# A helical minibinder at a mixed surface of a putative endonuclease

This site on a putative endonuclease from Pasteurellaceae sets leucines and aromatic rings beside lysines, arginines and acidic residues. A binder has to cover the nonpolar surface while leaving the neighboring charges either paired or exposed to water. The binder here is a helical protein of 93 residues that approaches mainly with helices 1 and 4.

Target sequence: MKYLTELGLPLIKPHFAQNIELGNTDLIAAKPWSVYLLHCSNQAFYCGISNQPEQRFKAHLAGKGAKFTRMHPPLEMRLVYQALSRAEASRLEAKIKRLSAAQKRSLWCKLAEYLSG

Starting binder sequence: QSRESKFEEMLELILEILLGDSPESKKAIKKLYRLYEKFFKENLPSKEEKRLLKNLRKIAEDKEITKEEIKEALNIFHYFFFRFERIERKKKQ

Predicted structure:
Amino acid sequence: MKYLTELGLPLIKPHFAQNIELGNTDLIAAKPWSVYLLHCSNQAFYCGISNQPEQRFKAHLAGKGAKFTRMHPPLEMRLVYQALSRAEASRLEAKIKRLSAAQKRSLWCKLAEYLSG
Amino acid sequence: QSRESKFEEMLELILEILLGDSPESKKAIKKLYRLYEKFFKENLPSKEEKRLLKNLRKIAEDKEITKEEIKEALNIFHYFFFRFERIERKKKQ
């Protein structure tokens, strides 16, 4: 499975095309960062950010990711949110990292629930 | 209230929608609807944005929120998140 972030979002033209407002259109398209969760072999969840999450997942699988995922190989990745700046992704990542293990598990399950349609 | 504070509030509400069960998700959807309703008082919405806001209002006012409605609300919030960020980026210029 490539990405779980195809949320079934409507094919509304990117916001730059629908309401062409000066100054923001191309800059919004340049917000490529996603926040993701990994379900790891020790049953824990690792949260990270990436502007190329598929390549990032492959790096985690190959043991070229974070120290945590080298010790506890990832089983699956799900995206939490996408189309963020790096700063925005980092702030959401920080909030997710402070979640309890039970909260991360709940989030993980809801991501599959909302994406499986 | 600062732009960073509004952005943090949106992220918290998105997490509440994702983490909560049906009653908690409904409360978060109502709060996020009110944020975008206020935003669109200051930033004239397009025809499509008016339609999306109306749909979000219907979801926020339902007695019970289904999984399909949560998915639709998240799609609408995702769209408006881009719109909010576009305005905030312009102000930084």

All structures and changes in binding described here are computational predictions, with no measurement to confirm them. Each design is made from, and compared with, the best one so far, called the parent.

## Helix 1 and the target's Arg91 and Lys95

The first design changes binder Glu4 to Asp, and predicted affinity stays about the same. Glu4 only grazes target Arg91, and the shorter Asp has no consistent partner. The binder shifts, but this marginal contact seems to matter little, and Glu4 stays.

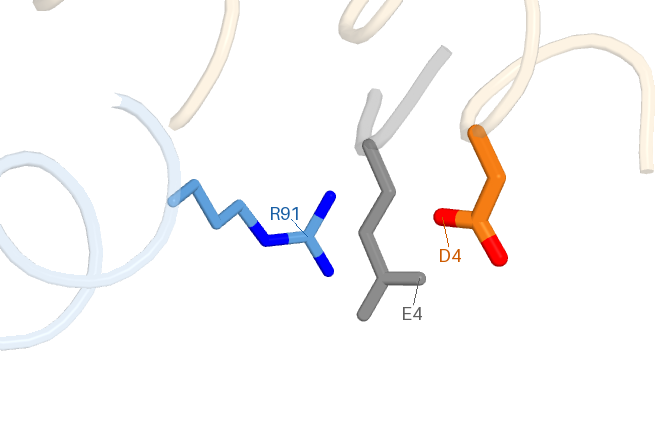
Glu4 to Asp near target Arg91, with the old side chain in gray, the new one in orange and target residues in blue. Only one of the repeated predictions is pictured each time, with dashes for its possible hydrogen bonds; the text counts only contacts that most of the models share.

Changing Phe7 to Leu together with Leu19 to Glu is predicted to impair binding. In the parent, Phe7 lies against target Glu88 and Arg91, and Leu19 against target Leu99, Gln103 and Leu107. The new design has no reliable modelled pose. Losing a broad ring could hurt, as could placing a charge among leucines, but the two effects cannot be separated. Neither replacement is kept.

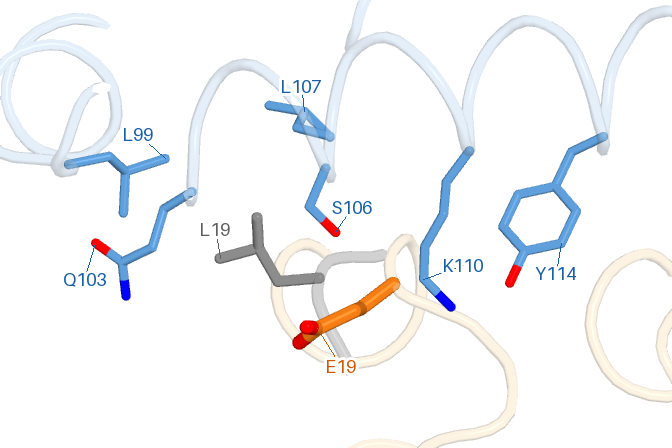
Leu19 to Glu, with the variant laid onto the parent's pose near target Leu99, Gln103, Leu107 and Lys110.

With binder Glu12 to Asp, computed binding goes up. Glu12 both rests against target Lys95 and forms a salt bridge with it, whereas Asp keeps only the bridge. The binder moves, bringing its Tyr79 onto target Leu22 while its Leu15 and Leu18 leave target Leu92 and Leu107, respectively. The shorter acid may hold the charge pair in a better overall arrangement, though the contacts do not settle this. This design becomes the parent.

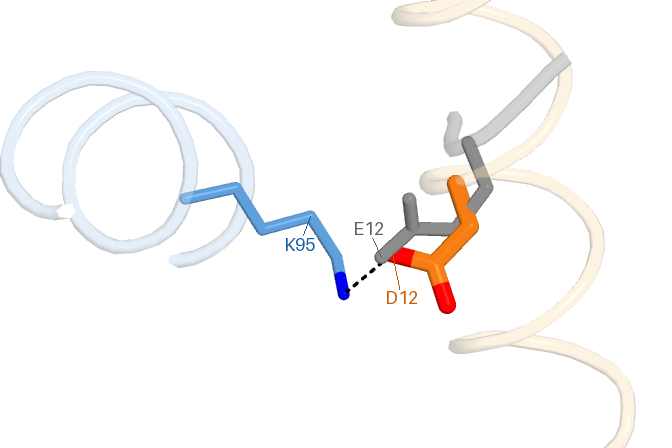
Glu12 to Asp beside target Lys95.

## Polar positions on helices 3 and 4

Binder Lys71 to Gly leaves computed binding essentially unchanged. The lysine lies against target Tyr114 and Leu115, and glycine, with no side chain, gives up both contacts. A hydrogen bond from binder Asn75 to the backbone of target Lys13 also disappears. These interactions appear dispensable, but with nothing gained the parent stands.

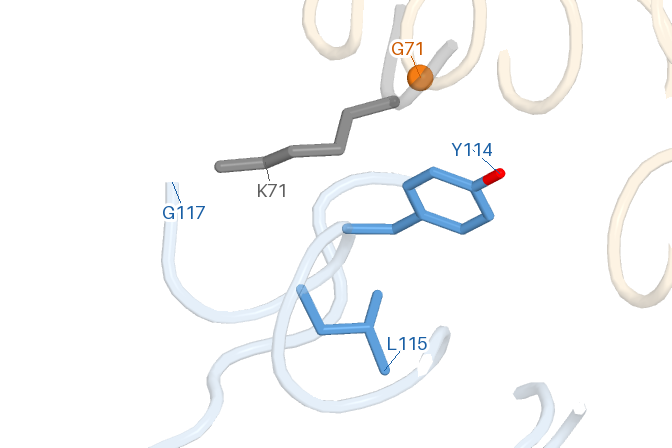
Lys71 to Gly near target Tyr114, Leu115 and Gly117.

Predicted affinity also holds level for binder Lys67 to Gln. Lys67 touches target Glu113 and hydrogen bonds to its backbone, while Gln merely brushes target Lys110. In the shifted pose, binder Leu18 reaches target Leu107 and binder Phe81 reaches target Leu84, but binder Tyr79 leaves target Phe16 and Leu22. Gains and losses may cancel, and Lys67 is retained.

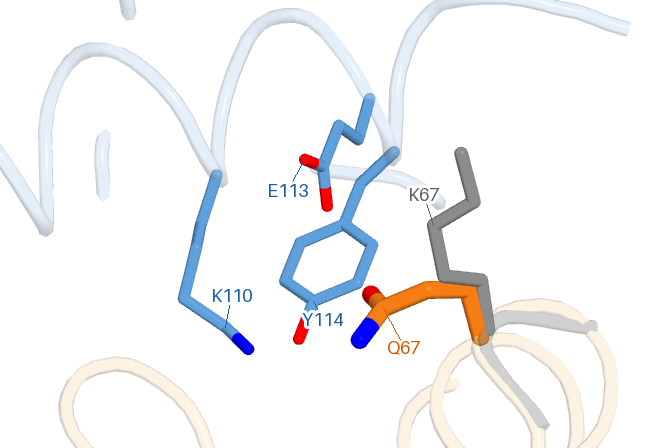
Lys67 to Gln, with the old binder laid onto the new pose near target Lys110, Glu113 and Tyr114.

On helix 3, Glu48 to Lys is computed to be roughly neutral. Glu48 sits near the like charge of target Glu21. Lysine removes that repulsion but hardly meets Glu21 and forms no salt bridge. Water probably screens the charges at this edge, which would leave little to gain. The replacement is dropped.

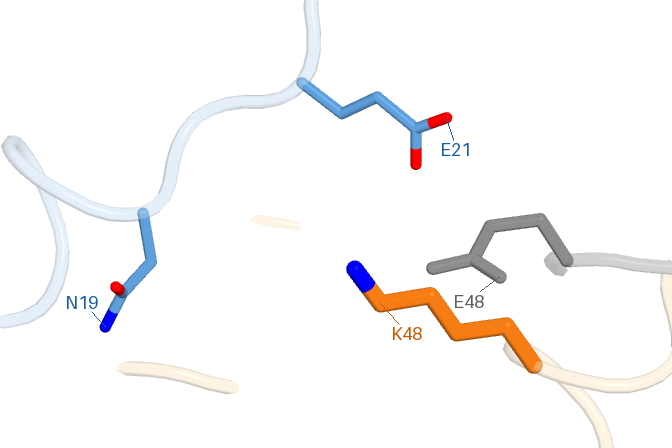
Glu48 to Lys near target Asn19 and Glu21.

## Around the target's Tyr81, Tyr114 and Leu27

A design combining binder Leu18 to Arg with Phe82 to Met sends predicted affinity sharply down. In the parent, Leu18 rests on target Tyr114, and Phe82 covers target Leu22, Leu27 and Lys31. No dependable pose emerges for the variant. Arginine brings a charge to a nonpolar contact and methionine trades a rigid ring for a flexible chain, so either could be responsible. Both are discarded.

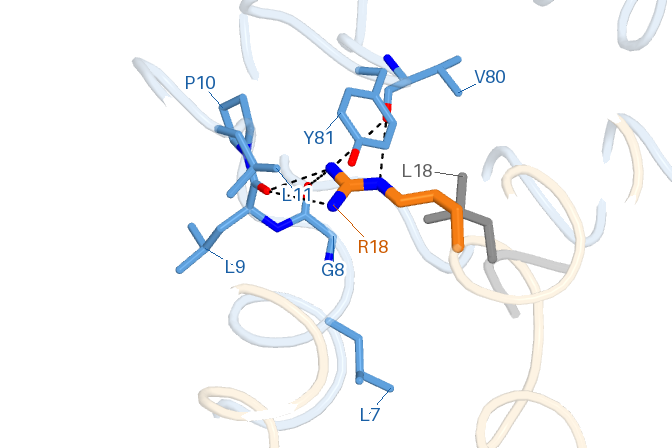
Leu18 to Arg, drawn with target residues including Leu9, Pro10, Leu11, Val80 and Tyr81.

Binder Arg83 to Asn makes no appreciable difference to computed binding. Arg83 has no steady partner, and Asn only skims target Leu22 and Leu27. Binder Tyr79 picks up target Ile20, and binder Asn75 loses its hydrogen bond. Position 83 seems peripheral, and Arg stays.

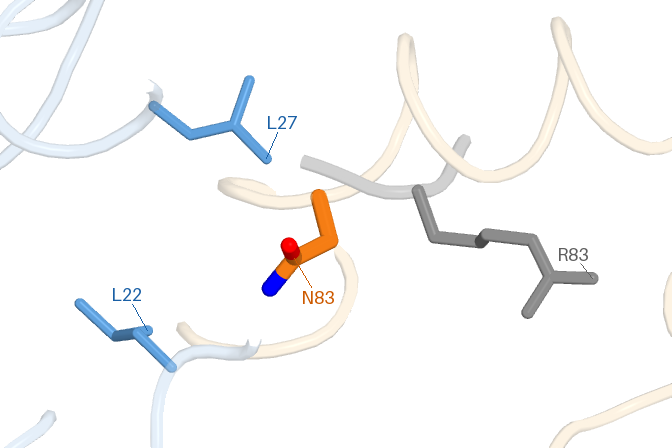
Arg83 to Asn near target Leu22 and Leu27.

When binder Glu8 to Lys is paired with Leu74 to Tyr, predicted affinity is about that of the parent. Glu8 forms salt bridges with target Arg91 and Lys95, whereas Lys puts a positive charge against Arg91. Leu74 makes a backbone hydrogen bond to target Tyr81, and Tyr74 lays its side chain against target Ile12 and Tyr81. The pose shifts, moving binder Leu11 from target Lys95 to Tyr81, Leu84 and Glu88. New packing might offset the lost charge pairs, so this result does not show that Glu8 is expendable. The parent is unchanged.

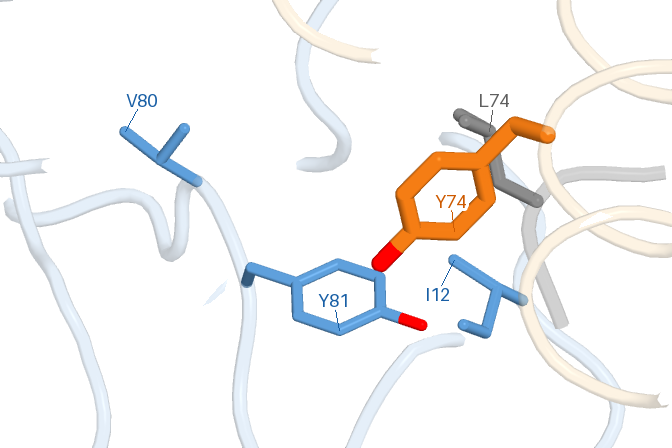
Leu74 to Tyr beside target Ile12, Val80 and Tyr81.

Binder Leu18 to Ile has little effect on computed binding. Leucine contacts target Tyr114, while isoleucine contacts target Lys110 in a shifted pose. Binder Leu11 gains target Leu92 and binder Phe81 gains target Leu84, as binder Tyr79 loses target Leu22. In this parent, position 18 is only lightly engaged and apparently accepts either shape. Leu18 remains.

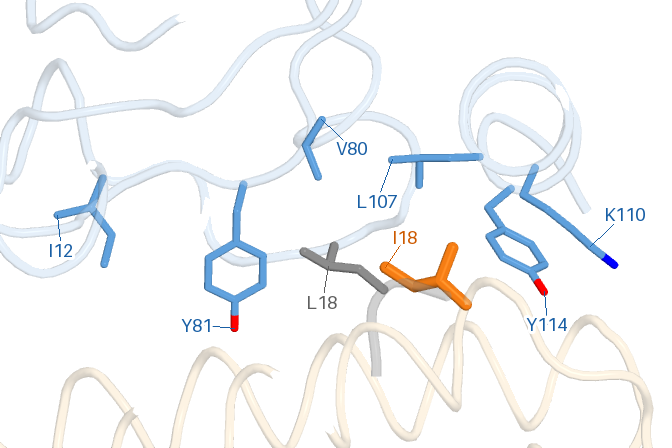
Leu18 to Ile, with target residues including Tyr81, Leu107, Lys110 and Tyr114.

On helix 4, His78 to Arg is predicted to improve binding. Histidine touches target Pro14, Phe16, Tyr81, Ala83 and Leu84 and hydrogen bonds to the backbone of Ala83. Arginine touches Ala83 and makes a backbone hydrogen bond to Tyr81, and binder Asn75 loses its bond to target Lys13. The thinner set of contacts does not explain the gain, although a flexible polar chain may fit here more easily than a ring. Arg78 is carried forward.

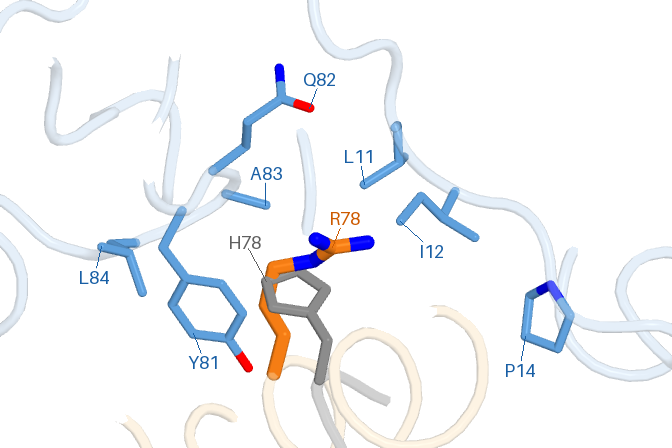
His78 to Arg near target Pro14, Tyr81, Gln82, Ala83 and Leu84.

Taking binder Arg78 to Gln leaves predicted affinity about where it is. Glutamine keeps the backbone hydrogen bond to target Tyr81, rests on that residue in place of Ala83, and bonds to the backbone of target Gln82. Binder Phe82 gains target Ile28, and binder Arg86 gains target Leu27. A positive charge therefore seems unnecessary at position 78, which fits the idea that a flexible polar chain is enough. Arg78 stays in the parent.

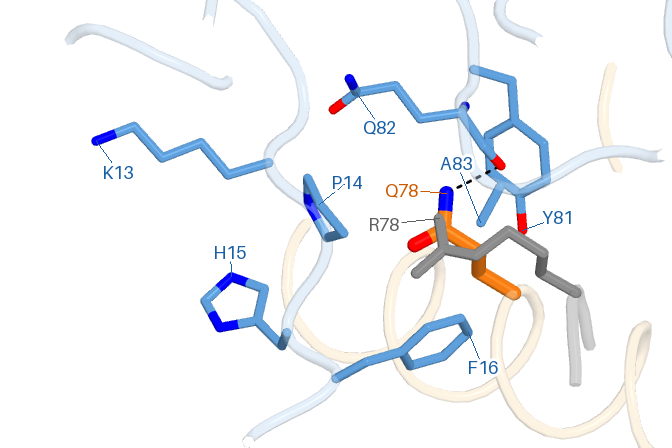
Arg78 to Gln near target Phe16, Tyr81, Gln82 and Ala83.

## The contact face of helix 1

The design with binder Ile14 to Phe and Leu52 to Lys has higher predicted affinity. Both Ile14 and Phe14 lie against target Tyr81, the latter offering a broader, aromatic surface. On helix 3, Leu52 touches target Ile20, but Lys52 has no lasting contact. As the binder moves, its Leu18 gains target Leu107 and Lys110 and its Leu19 gains target Ser106. Binder Leu11 leaves target Arg91 and Lys95, and binder Gly20 loses a backbone hydrogen bond to target Lys110. Helix 1 may be better seated, but neither replacement can be credited alone. Both pass into the parent.

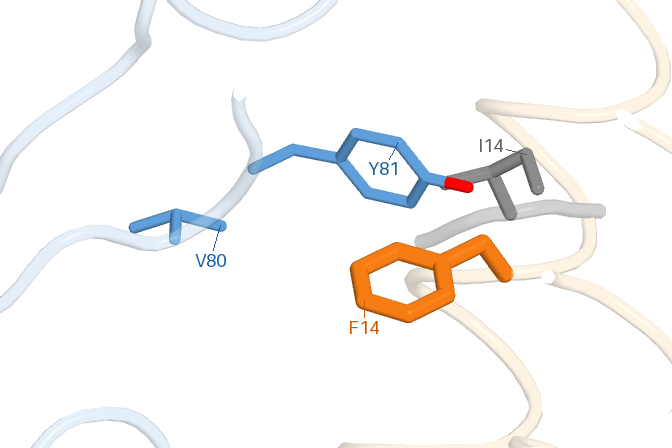
Ile14 to Phe beside target Val80 and Tyr81.

For binder Leu11 to Gln, predicted affinity increases. Leucine touches target Tyr81, Leu84 and Glu88, and glutamine keeps the first two. On helix 4, Phe81 trades target Leu84 for Tyr81 and Ala83, and Phe82 gains target Ile28. Binder Leu15 loses target Ile96, and binder Leu19 loses target Ser106. Glutamine plausibly suits this border between nonpolar and charged surface, since its methylene groups can pack while its amide stays hydrated. This design is the new parent.

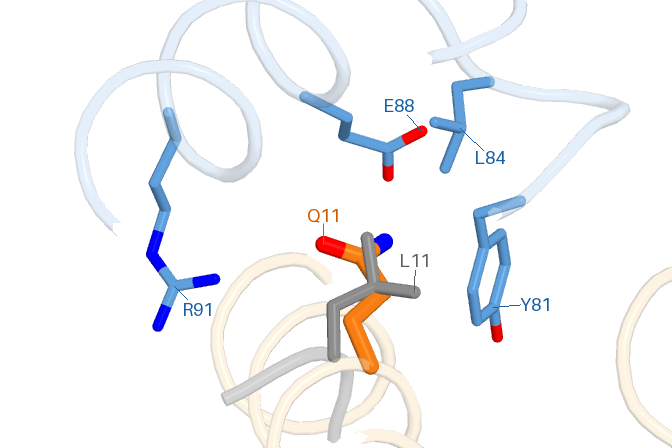
Leu11 to Gln among target Tyr81, Leu84, Glu88 and Arg91.

Binder Leu18 to Ile, made in this parent, is computed to be strongly unfavorable. Leu18 now nestles among target Leu107, Lys110, Leu111, Tyr114 and Leu115, and isoleucine misses Leu111 and Leu115. Binder Gln11 leaves target Tyr81 and Leu84 for the backbone of Glu88, and binder Asp12 loses its salt bridge to target Arg91. New contacts from binder Phe7 and Phe14 evidently do not compensate. The same replacement was neutral earlier, which suggests that isoleucine's branching close to the backbone becomes costly once the position is enclosed. Leu18 is kept.

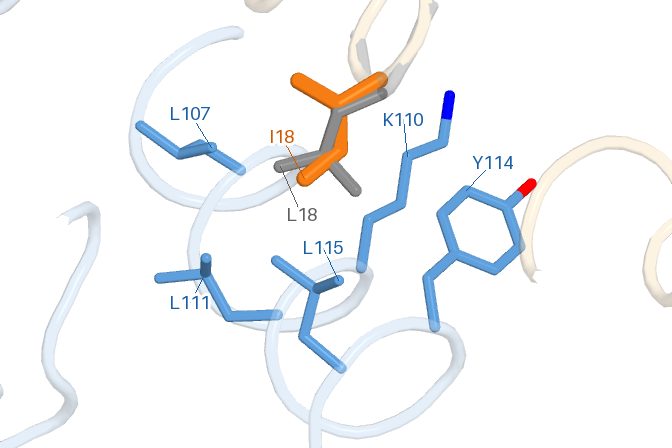
Leu18 to Ile among target Leu107, Lys110, Leu111, Tyr114 and Leu115.

With binder Glu8 to Asp, computed binding goes down steeply. Both acids touch target Arg91, but the salt bridge switches from Arg91 to Lys95. The pose shifts, binder Asp12 also loses its bridge to Arg91, and binder Gln11 moves from target Tyr81 and Leu84 toward Glu88, Leu92 and Lys95. The shorter acid may draw helix 1 out of position. Because Lys8 was tolerated alongside Tyr74 in an earlier parent, the need for glutamate may be specific to this arrangement. Glu8 stays.

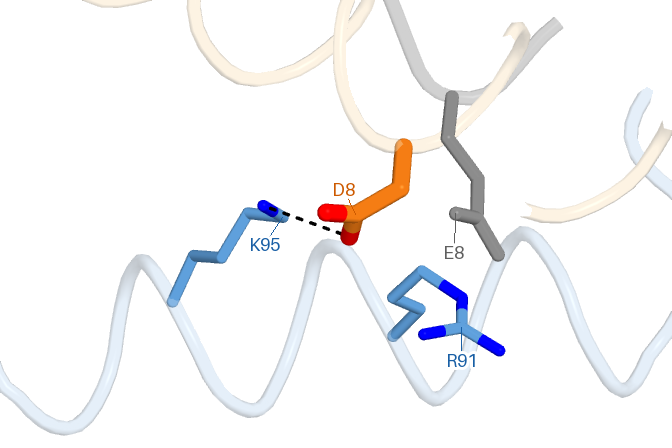
Glu8 to Asp near target Arg91 and Lys95.

## The assembled interface

The best design overall carries Leu11 to Gln, Glu12 to Asp, Ile14 to Phe, Leu52 to Lys and His78 to Arg. Its predicted binding is far better than that of the starting design, and its interface is modelled with confidence.

Final binder sequence: QSRESKFEEMQDLFLEILLGDSPESKKAIKKLYRLYEKFFKENLPSKEEKRKLKNLRKIAEDKEITKEEIKEALNIFRYFFFRFERIERKKKQ

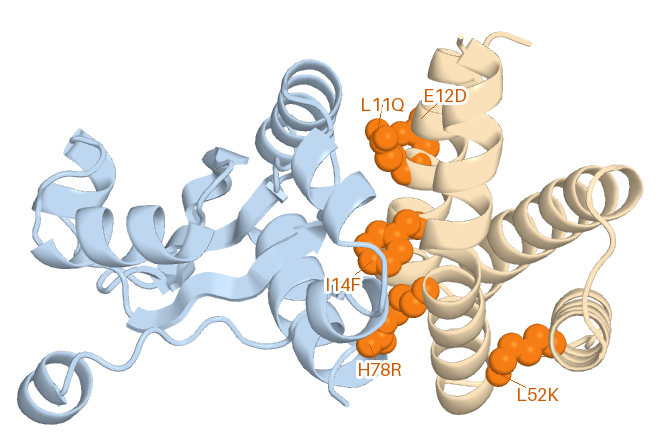
The final complex, with the target in pale blue, the binder in pale orange and side chains that differ from the start as orange spheres.

The predictions favor a nonpolar center on helix 1, with leucine at position 18 among target Leu107, Leu111, Tyr114 and Leu115. Binder Leu15 and Leu19 extend this patch over target Leu92 and Leu99, and Phe14, introduced together with Lys52, meets target Tyr81 and Leu115. Beside the patch, the favored residues are a neutral polar Gln11 and the acids Glu8 and Asp12, which between them pair with target Arg91 and Lys95.

On helix 4, Ile70 and Leu74 cover target Tyr114, while Phe77, Phe81 and Phe82 spread over target Phe16, Tyr81, Ile20, Leu27 and Ile28, although none of these binder residues is tested alone. Position 78 favors Arg or Gln over His, with Arg finally lying against target Phe16 and Leu115. The replacements at binder positions 4, 48, 67, 71 and 83 have little predicted effect.

In the final arrangement, the predictions argue against isoleucine at 18 and a shortened acid at 8. They also caution against charges at 18 or 19 and loss of the rings at 7 or 82, though that evidence comes only from paired replacements. A replacement tolerated in one parent needs checking again once the packing around it changes.